User: The target is a bacterial ACT domain-containing protein.

Target sequence: MAKAKKAKQLFFMIPDKAGLLDTVTAALAAAKVNISAICAYGMNRQATFMMTTSSNAKAKKALAKDKIRAKEYDVIVVEMSNKPGALQKVARRIGEAKINIKYMYGTPGAGKSATCVFSTSNDAKAIRLINK

Starting minibinder: SIEKVFKILEELLEKLKKEREKSGKPGFLSFLLIKLSPNNYLIVLTINGKEAYLIFIREVDGKFKIRVEKQTSIFRVKS

Predicted structure:
Amino acid sequence: MAKAKKAKQLFFMIPDKAGLLDTVTAALAAAKVNISAICAYGMNRQATFMMTTSSNAKAKKALAKDKIRAKEYDVIVVEMSNKPGALQKVARRIGEAKINIKYMYGTPGAGKSATCVFSTSNDAKAIRLINK
Amino acid sequence: SIEKVFKILEELLEKLKKEREKSGKPGFLSFLLIKLSPNNYLIVLTINGKEAYLIFIREVDGKFKIRVEKQTSIFRVKS
């Protein structure tokens, strides 16, 4: 059974270079901030990071020490079963309601559940549809 | 359509999971799906936090055109 809630995602883009994922995750770990979901990639000489954390305030402060200015964006966090098709089922519910998915990311869990983050054209409606 | 792209994503994730289990190297996998513009999508698959595949999907006249790029720089542990 999927469960959705509102959240604030951290977002930043910085020049791409070797080891950035390690640098960013180490900075948050040193500040005792847990990362609940993360996506990072390099494209066009820029590295993009998107994540949800246990404390965005602490994360932003820690990142600022490395001269990284993170912004917050509204997203929804969806907990779902780690069964085949669970992700497609959630996406189908959102799509059938004509809600655009701008992006989503997540980590397939090794256990019973997985956490995914969605950015949609109507987060409040998406939450209601998923929680039905 | 984004529904078909989600199907591609799930199939890729399942395939990678099985392949890594067979090799005895189960690892941390993460994914991103982003709609760049109408009919243009990016899938990013991160493997063990050490490499990623950028999969560009364009839907043209009902057909999918797919391009794959491997990316390692930001994931490489700096020595």

Reply: All structures and binding effects discussed here are computed predictions, not experimental measurements.

User: What do the binder edits E3L and S30G do?

Reply: The design ranks better and becomes the working design. On the binder's helix, E3 gives up a salt bridge with target R92, and leucine rests against target A91. Strand position 30 stays marginal. Added hydrophobic contact may help, but neither edit is isolated.

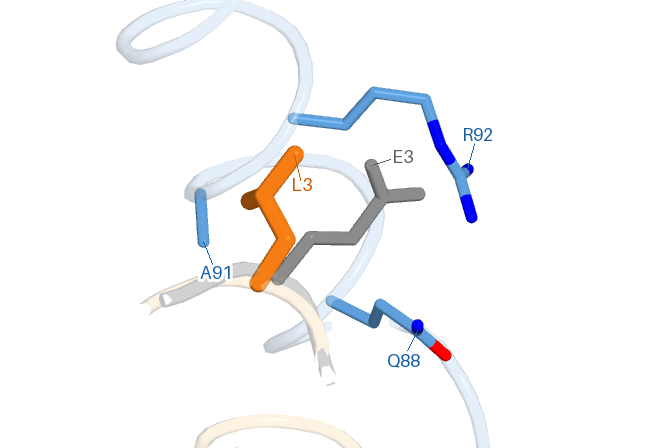
E3L beside target Q88, A91 and R92, with the old side chain gray, the new one orange and target residues blue. Only one of the repeated predictions is pictured each time, with dashes for its possible hydrogen bonds; the text counts only contacts that most of the models share.

User: What about adding G49S and R76K?

Reply: The predicted effect is positive, and both loop edits carry forward. S49 brushes target L21 and now D22, while K76 forms a backbone hydrogen bond with target G19. Arginine also makes that bond in the starting design, so it hardly explains the gain.

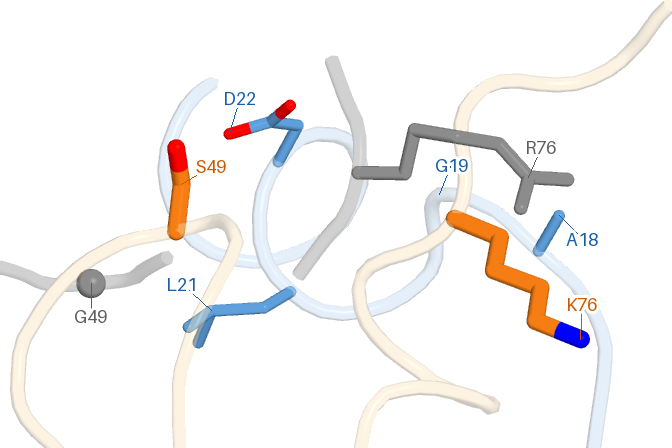
R76K and G49S near target A18, G19, L21 and D22.

User: And E10S with V44L?

Reply: This design ranks far worse. The helix's E10 hydrogen-bonds to the backbone of target G85, L87 and Q88, at the start of a helix, where exposed amides suit a carboxylate. Serine is probably too short to substitute. On a binder strand, L44 keeps target Y41 but loses C39.

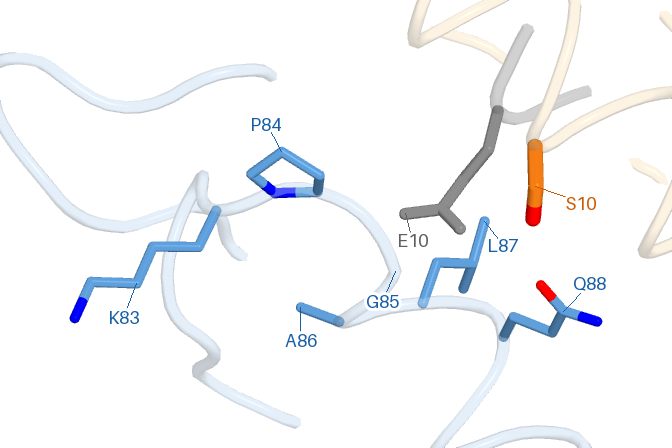
E10S beside target G85, L87 and Q88.

User: How do F28H and V77T fare?

Reply: They rank lower. The binder's loop residue F28 lies against target P108, whereas histidine meets T107. Position 77 makes no lasting contact either way. Losing an aromatic ring against proline may be the cost.

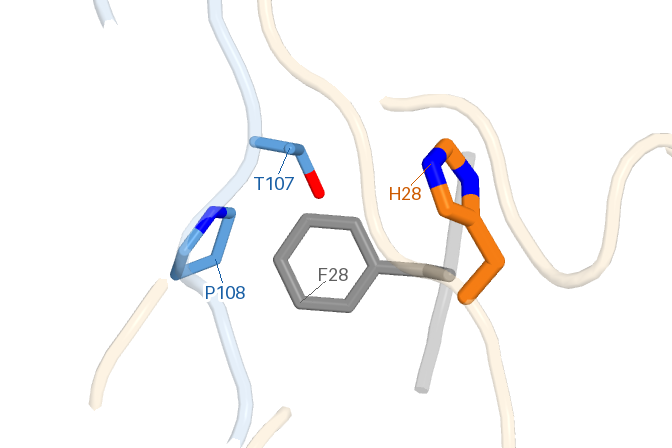
F28H near target T107 and P108.

User: What happens with F31W and I74Q?

Reply: The pair is predicted to diminish binding. W31 preserves the strand's backbone bond to target G106. In the binder's loop, I74 contacts target D16, A40, Y41, G42 and A47 and bonds to the L20 and L21 backbone; glutamine just rests on G19. A polar residue may suit that patch poorly, though tryptophan's bulk could also matter.

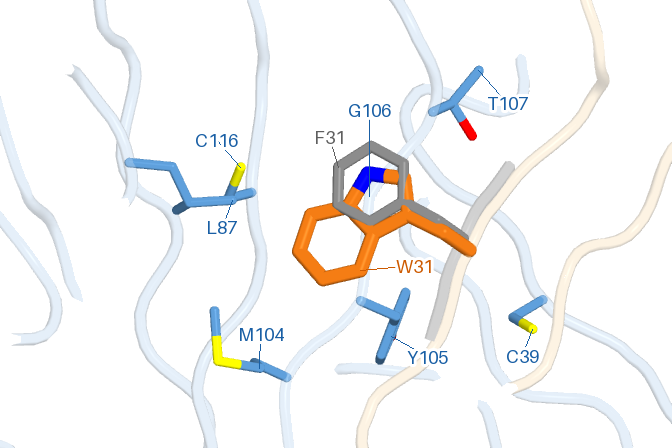
F31W among target L87, M104, Y105, G106 and C116.

User: What about I34A and K76R?

Reply: The ranking is essentially unchanged, and the working design stays. Alanine gives up most of I34's contact with target Y103, while R76 keeps the bond to target G19 and adds contact with A18. Either both changes are minor or they offset each other.

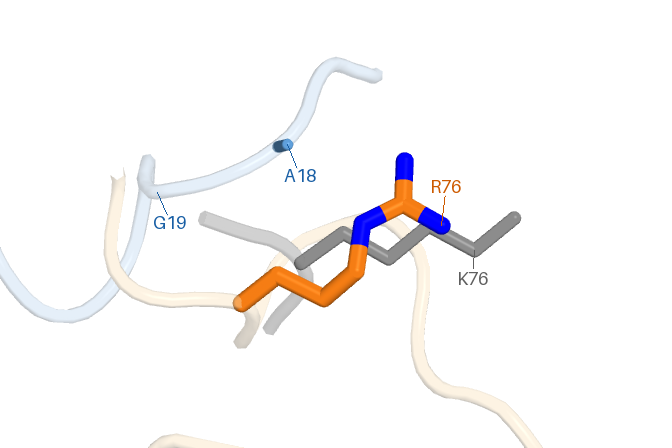
K76R beside target A18 and G19.

User: And S49R with K76Q?

Reply: The predicted effect is neutral, so neither is kept. R49 gains a salt bridge with target D22, without net benefit. Q76 retains the bond to target G19, as expected for an interaction made by the backbone.

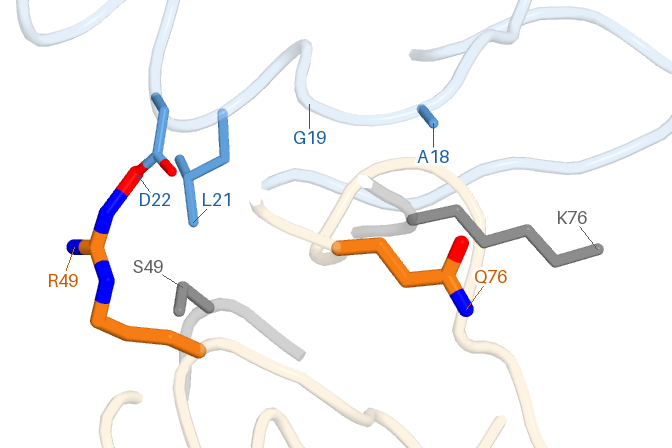
K76Q and S49R near target A18, G19, L21 and D22.

User: What do L9R and I74F do?

Reply: The design ranks far lower, and its placement on the target is uncertain. The helix's L9 had leaned on target L87, so arginine may bring charge into a greasy contact. Phenylalanine might also crowd the site I74 occupied.

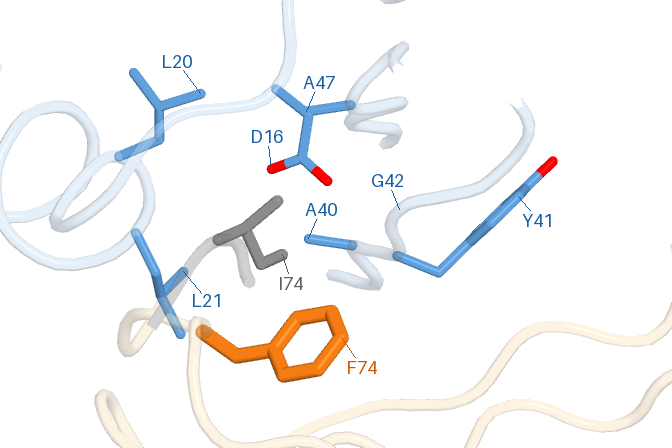
I74F laid onto the earlier design's pose, near target L20, A40 and Y41.

User: How about L42M and I74L?

Reply: They rank about level and are not adopted. On its strand, M42 reaches target Y41 and M43, where leucine only grazed M43. L74 nestles against target L20, A40, Y41 and F49, suggesting that this patch accepts a similar aliphatic side chain.

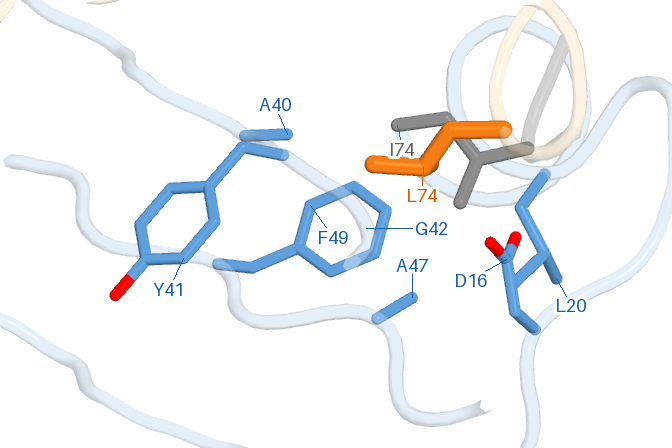
I74L among target L20, A40, Y41 and F49.

User: What follows from F31N and S73Y?

Reply: The predicted effect is strongly negative. N31 still bonds to target G106 but loses the ring's contacts with target M104, P108 and C116. Y73 drops serine's hydrogen bond to target D16. Backbone pairing without hydrophobic cover may be insufficient, though the edits are not separated.

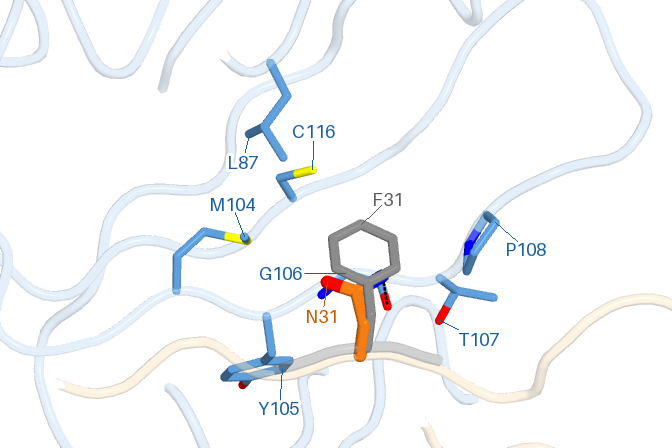
F31N beside target M104, G106, P108 and C116.

User: And G30A, L33H, L42V and I74K together?

Reply: They rank much worse, with no reliable bound arrangement. The binder's L33 had lain against target M104, and I74 against target A40 and Y41. Polar replacements at these hydrophobic sites are plausible causes; G30 and L42 had made only glancing contact.

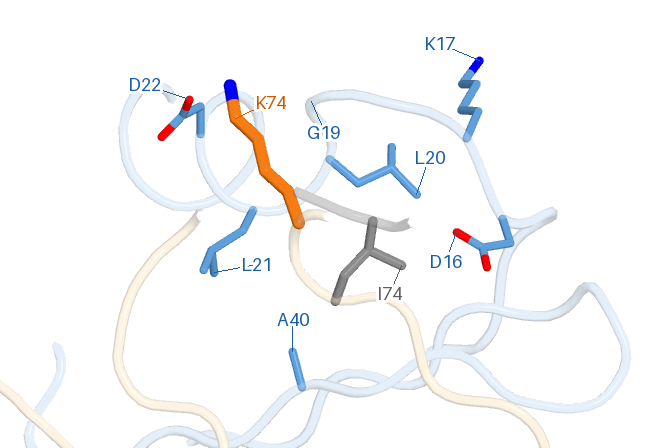
I74K laid onto the earlier design's pose, near target D16, L20, L21 and A40.

User: What about L3R and F56M?

Reply: They are predicted to diminish binding sharply. R3 loses leucine's contact with target A91, and the strand's M56 loses phenylalanine's contact with target M43. Neither finds a steady partner, so both hydrophobic losses may count.

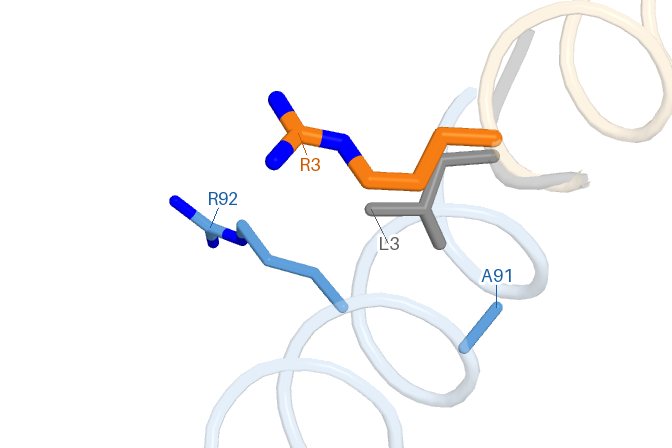
L3R near target A91 and R92.

User: How does E10A with F56L compare?

Reply: It ranks far lower. Alanine cannot reproduce glutamate's hydrogen bonds to target G85, L87 and Q88, and L56 only skims target M43. This again suggests that binder E10 and F56 matter, without dividing the loss between them.

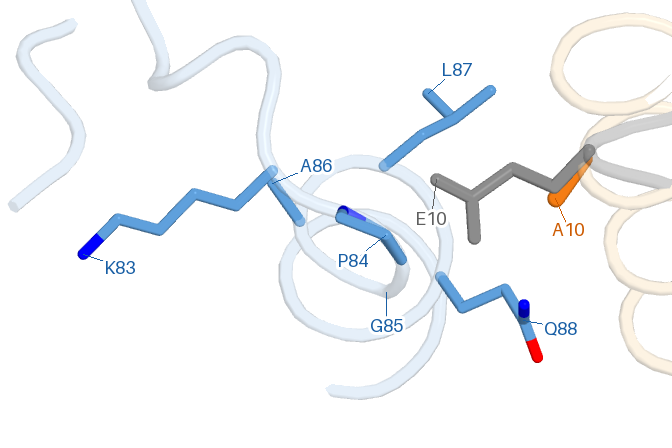
E10A beside target G85, L87 and Q88.

User: What of E10S, L32K, F56E and I74L?

Reply: The predicted effect is heavily negative, and the modelled complex is unreliable. Besides removing the E10 carboxylate, the edits put charges where binder L32 met target C39, Y41, M50, Y103 and Y105, and where F56 met target M43. These largely nonpolar surfaces probably disfavor charge.

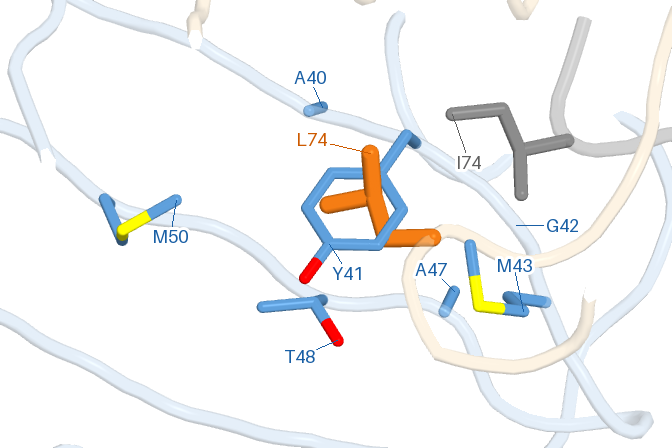
I74L laid onto the earlier design's pose, near target A40, Y41 and G42.

User: And F28G, L32F, L33H and Q71R?

Reply: This design ranks far worse and has no dependable placement. Previously, binder F28 touched target P108, binder Q71 hydrogen-bonded to target G42, and binder L32 and L33 lay against the target's sheet. Extra bulk and polarity on that strand may disrupt pairing, but no single cause can be assigned.

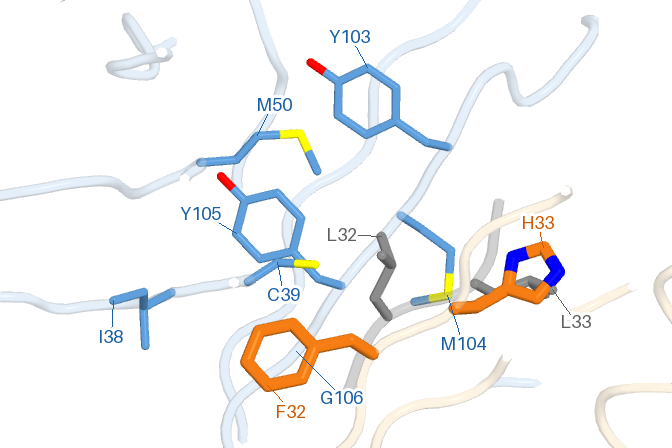
L32F and L33H near target C39, M50, M104 and Y105.

User: What do E14A, G27P, I34K and S73L do?

Reply: They are predicted to boost binding, and all enter the working design. K34 keeps isoleucine's contact with target Y103, plausibly through its long carbon chain. Binder A14, P27 and L73 have no lasting target contact, and both serine's bond to target D16 and I74's backbone bonds disappear. The contacts don't explain the gain; alanine might stabilize the helix, or proline stiffen its loop.

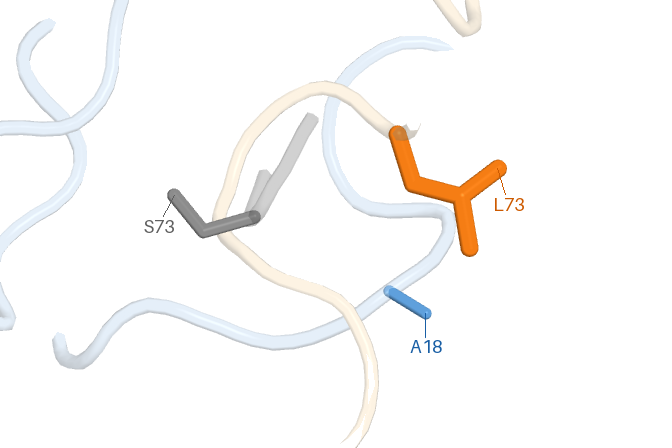
S73L near target A18, with the old binder laid onto the new pose.

User: How about L9H, E10K, F31Y and L33A?

Reply: The design ranks much lower, with no trustworthy bound structure. K10 reverses the charge that faced the target's G85, L87 and Q88 backbone. Binder L9, F31 and L33 had all sat near target M104, so added polarity and lost bulk there probably contribute too.

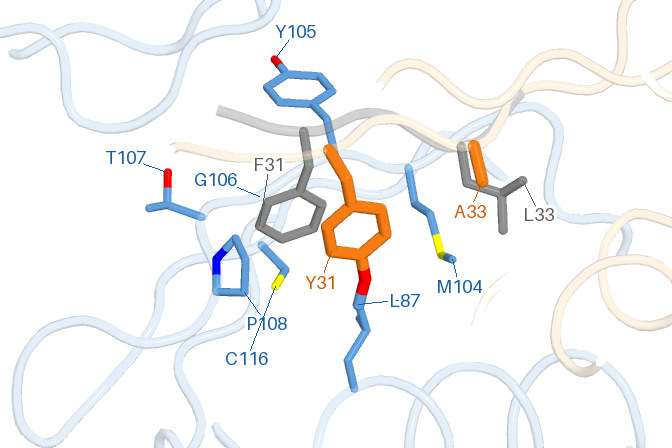
F31Y and L33A beside target L87, M104, G106 and C116.

User: Which design is best overall?

Reply: The one carrying E3L, E14A, G27P, S30G, I34K, G49S, S73L and R76K. It ranks far better than the start, and its interface is confidently predicted.

Its sequence: SILKVFKILEELLAKLKKEREKSGKPPFLGFLLKKLSPNNYLIVLTINSKEAYLIFIREVDGKFKIRVEKQTLIFKVKS

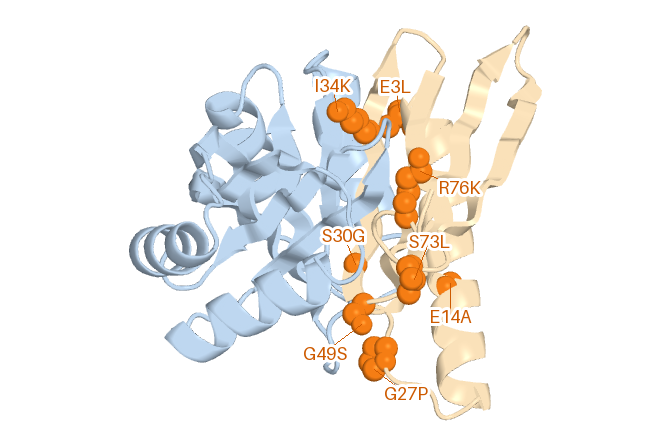
The final complex, with the target pale blue, the binder pale orange and side chains that differ from the start as orange spheres.

User: What does this target want from a binder?

Reply: The predictions favor a helix with glutamate at 10, bonding to the target's G85, L87 and Q88 backbone, and hydrophobic L3 and F6 against target A91. They also favor a strand whose residues 31, 33 and 35 pair with target G106, M104 and K102, carrying phenylalanine at 31 and leucines at 32 and 33. Binder F28 covers target P108, F56 covers target M43, and a hydrophobic loop meets target L20 and A40, through F75 in the final design.

Binder positions 34, 49 and 76 appear more tolerant. Because edits come in groups, individual roles remain inferences, but the predictions disfavor shortening E10 or reversing its charge, replacing F56, and placing polar or charged side chains at 9, 31, 32, 33 or 74.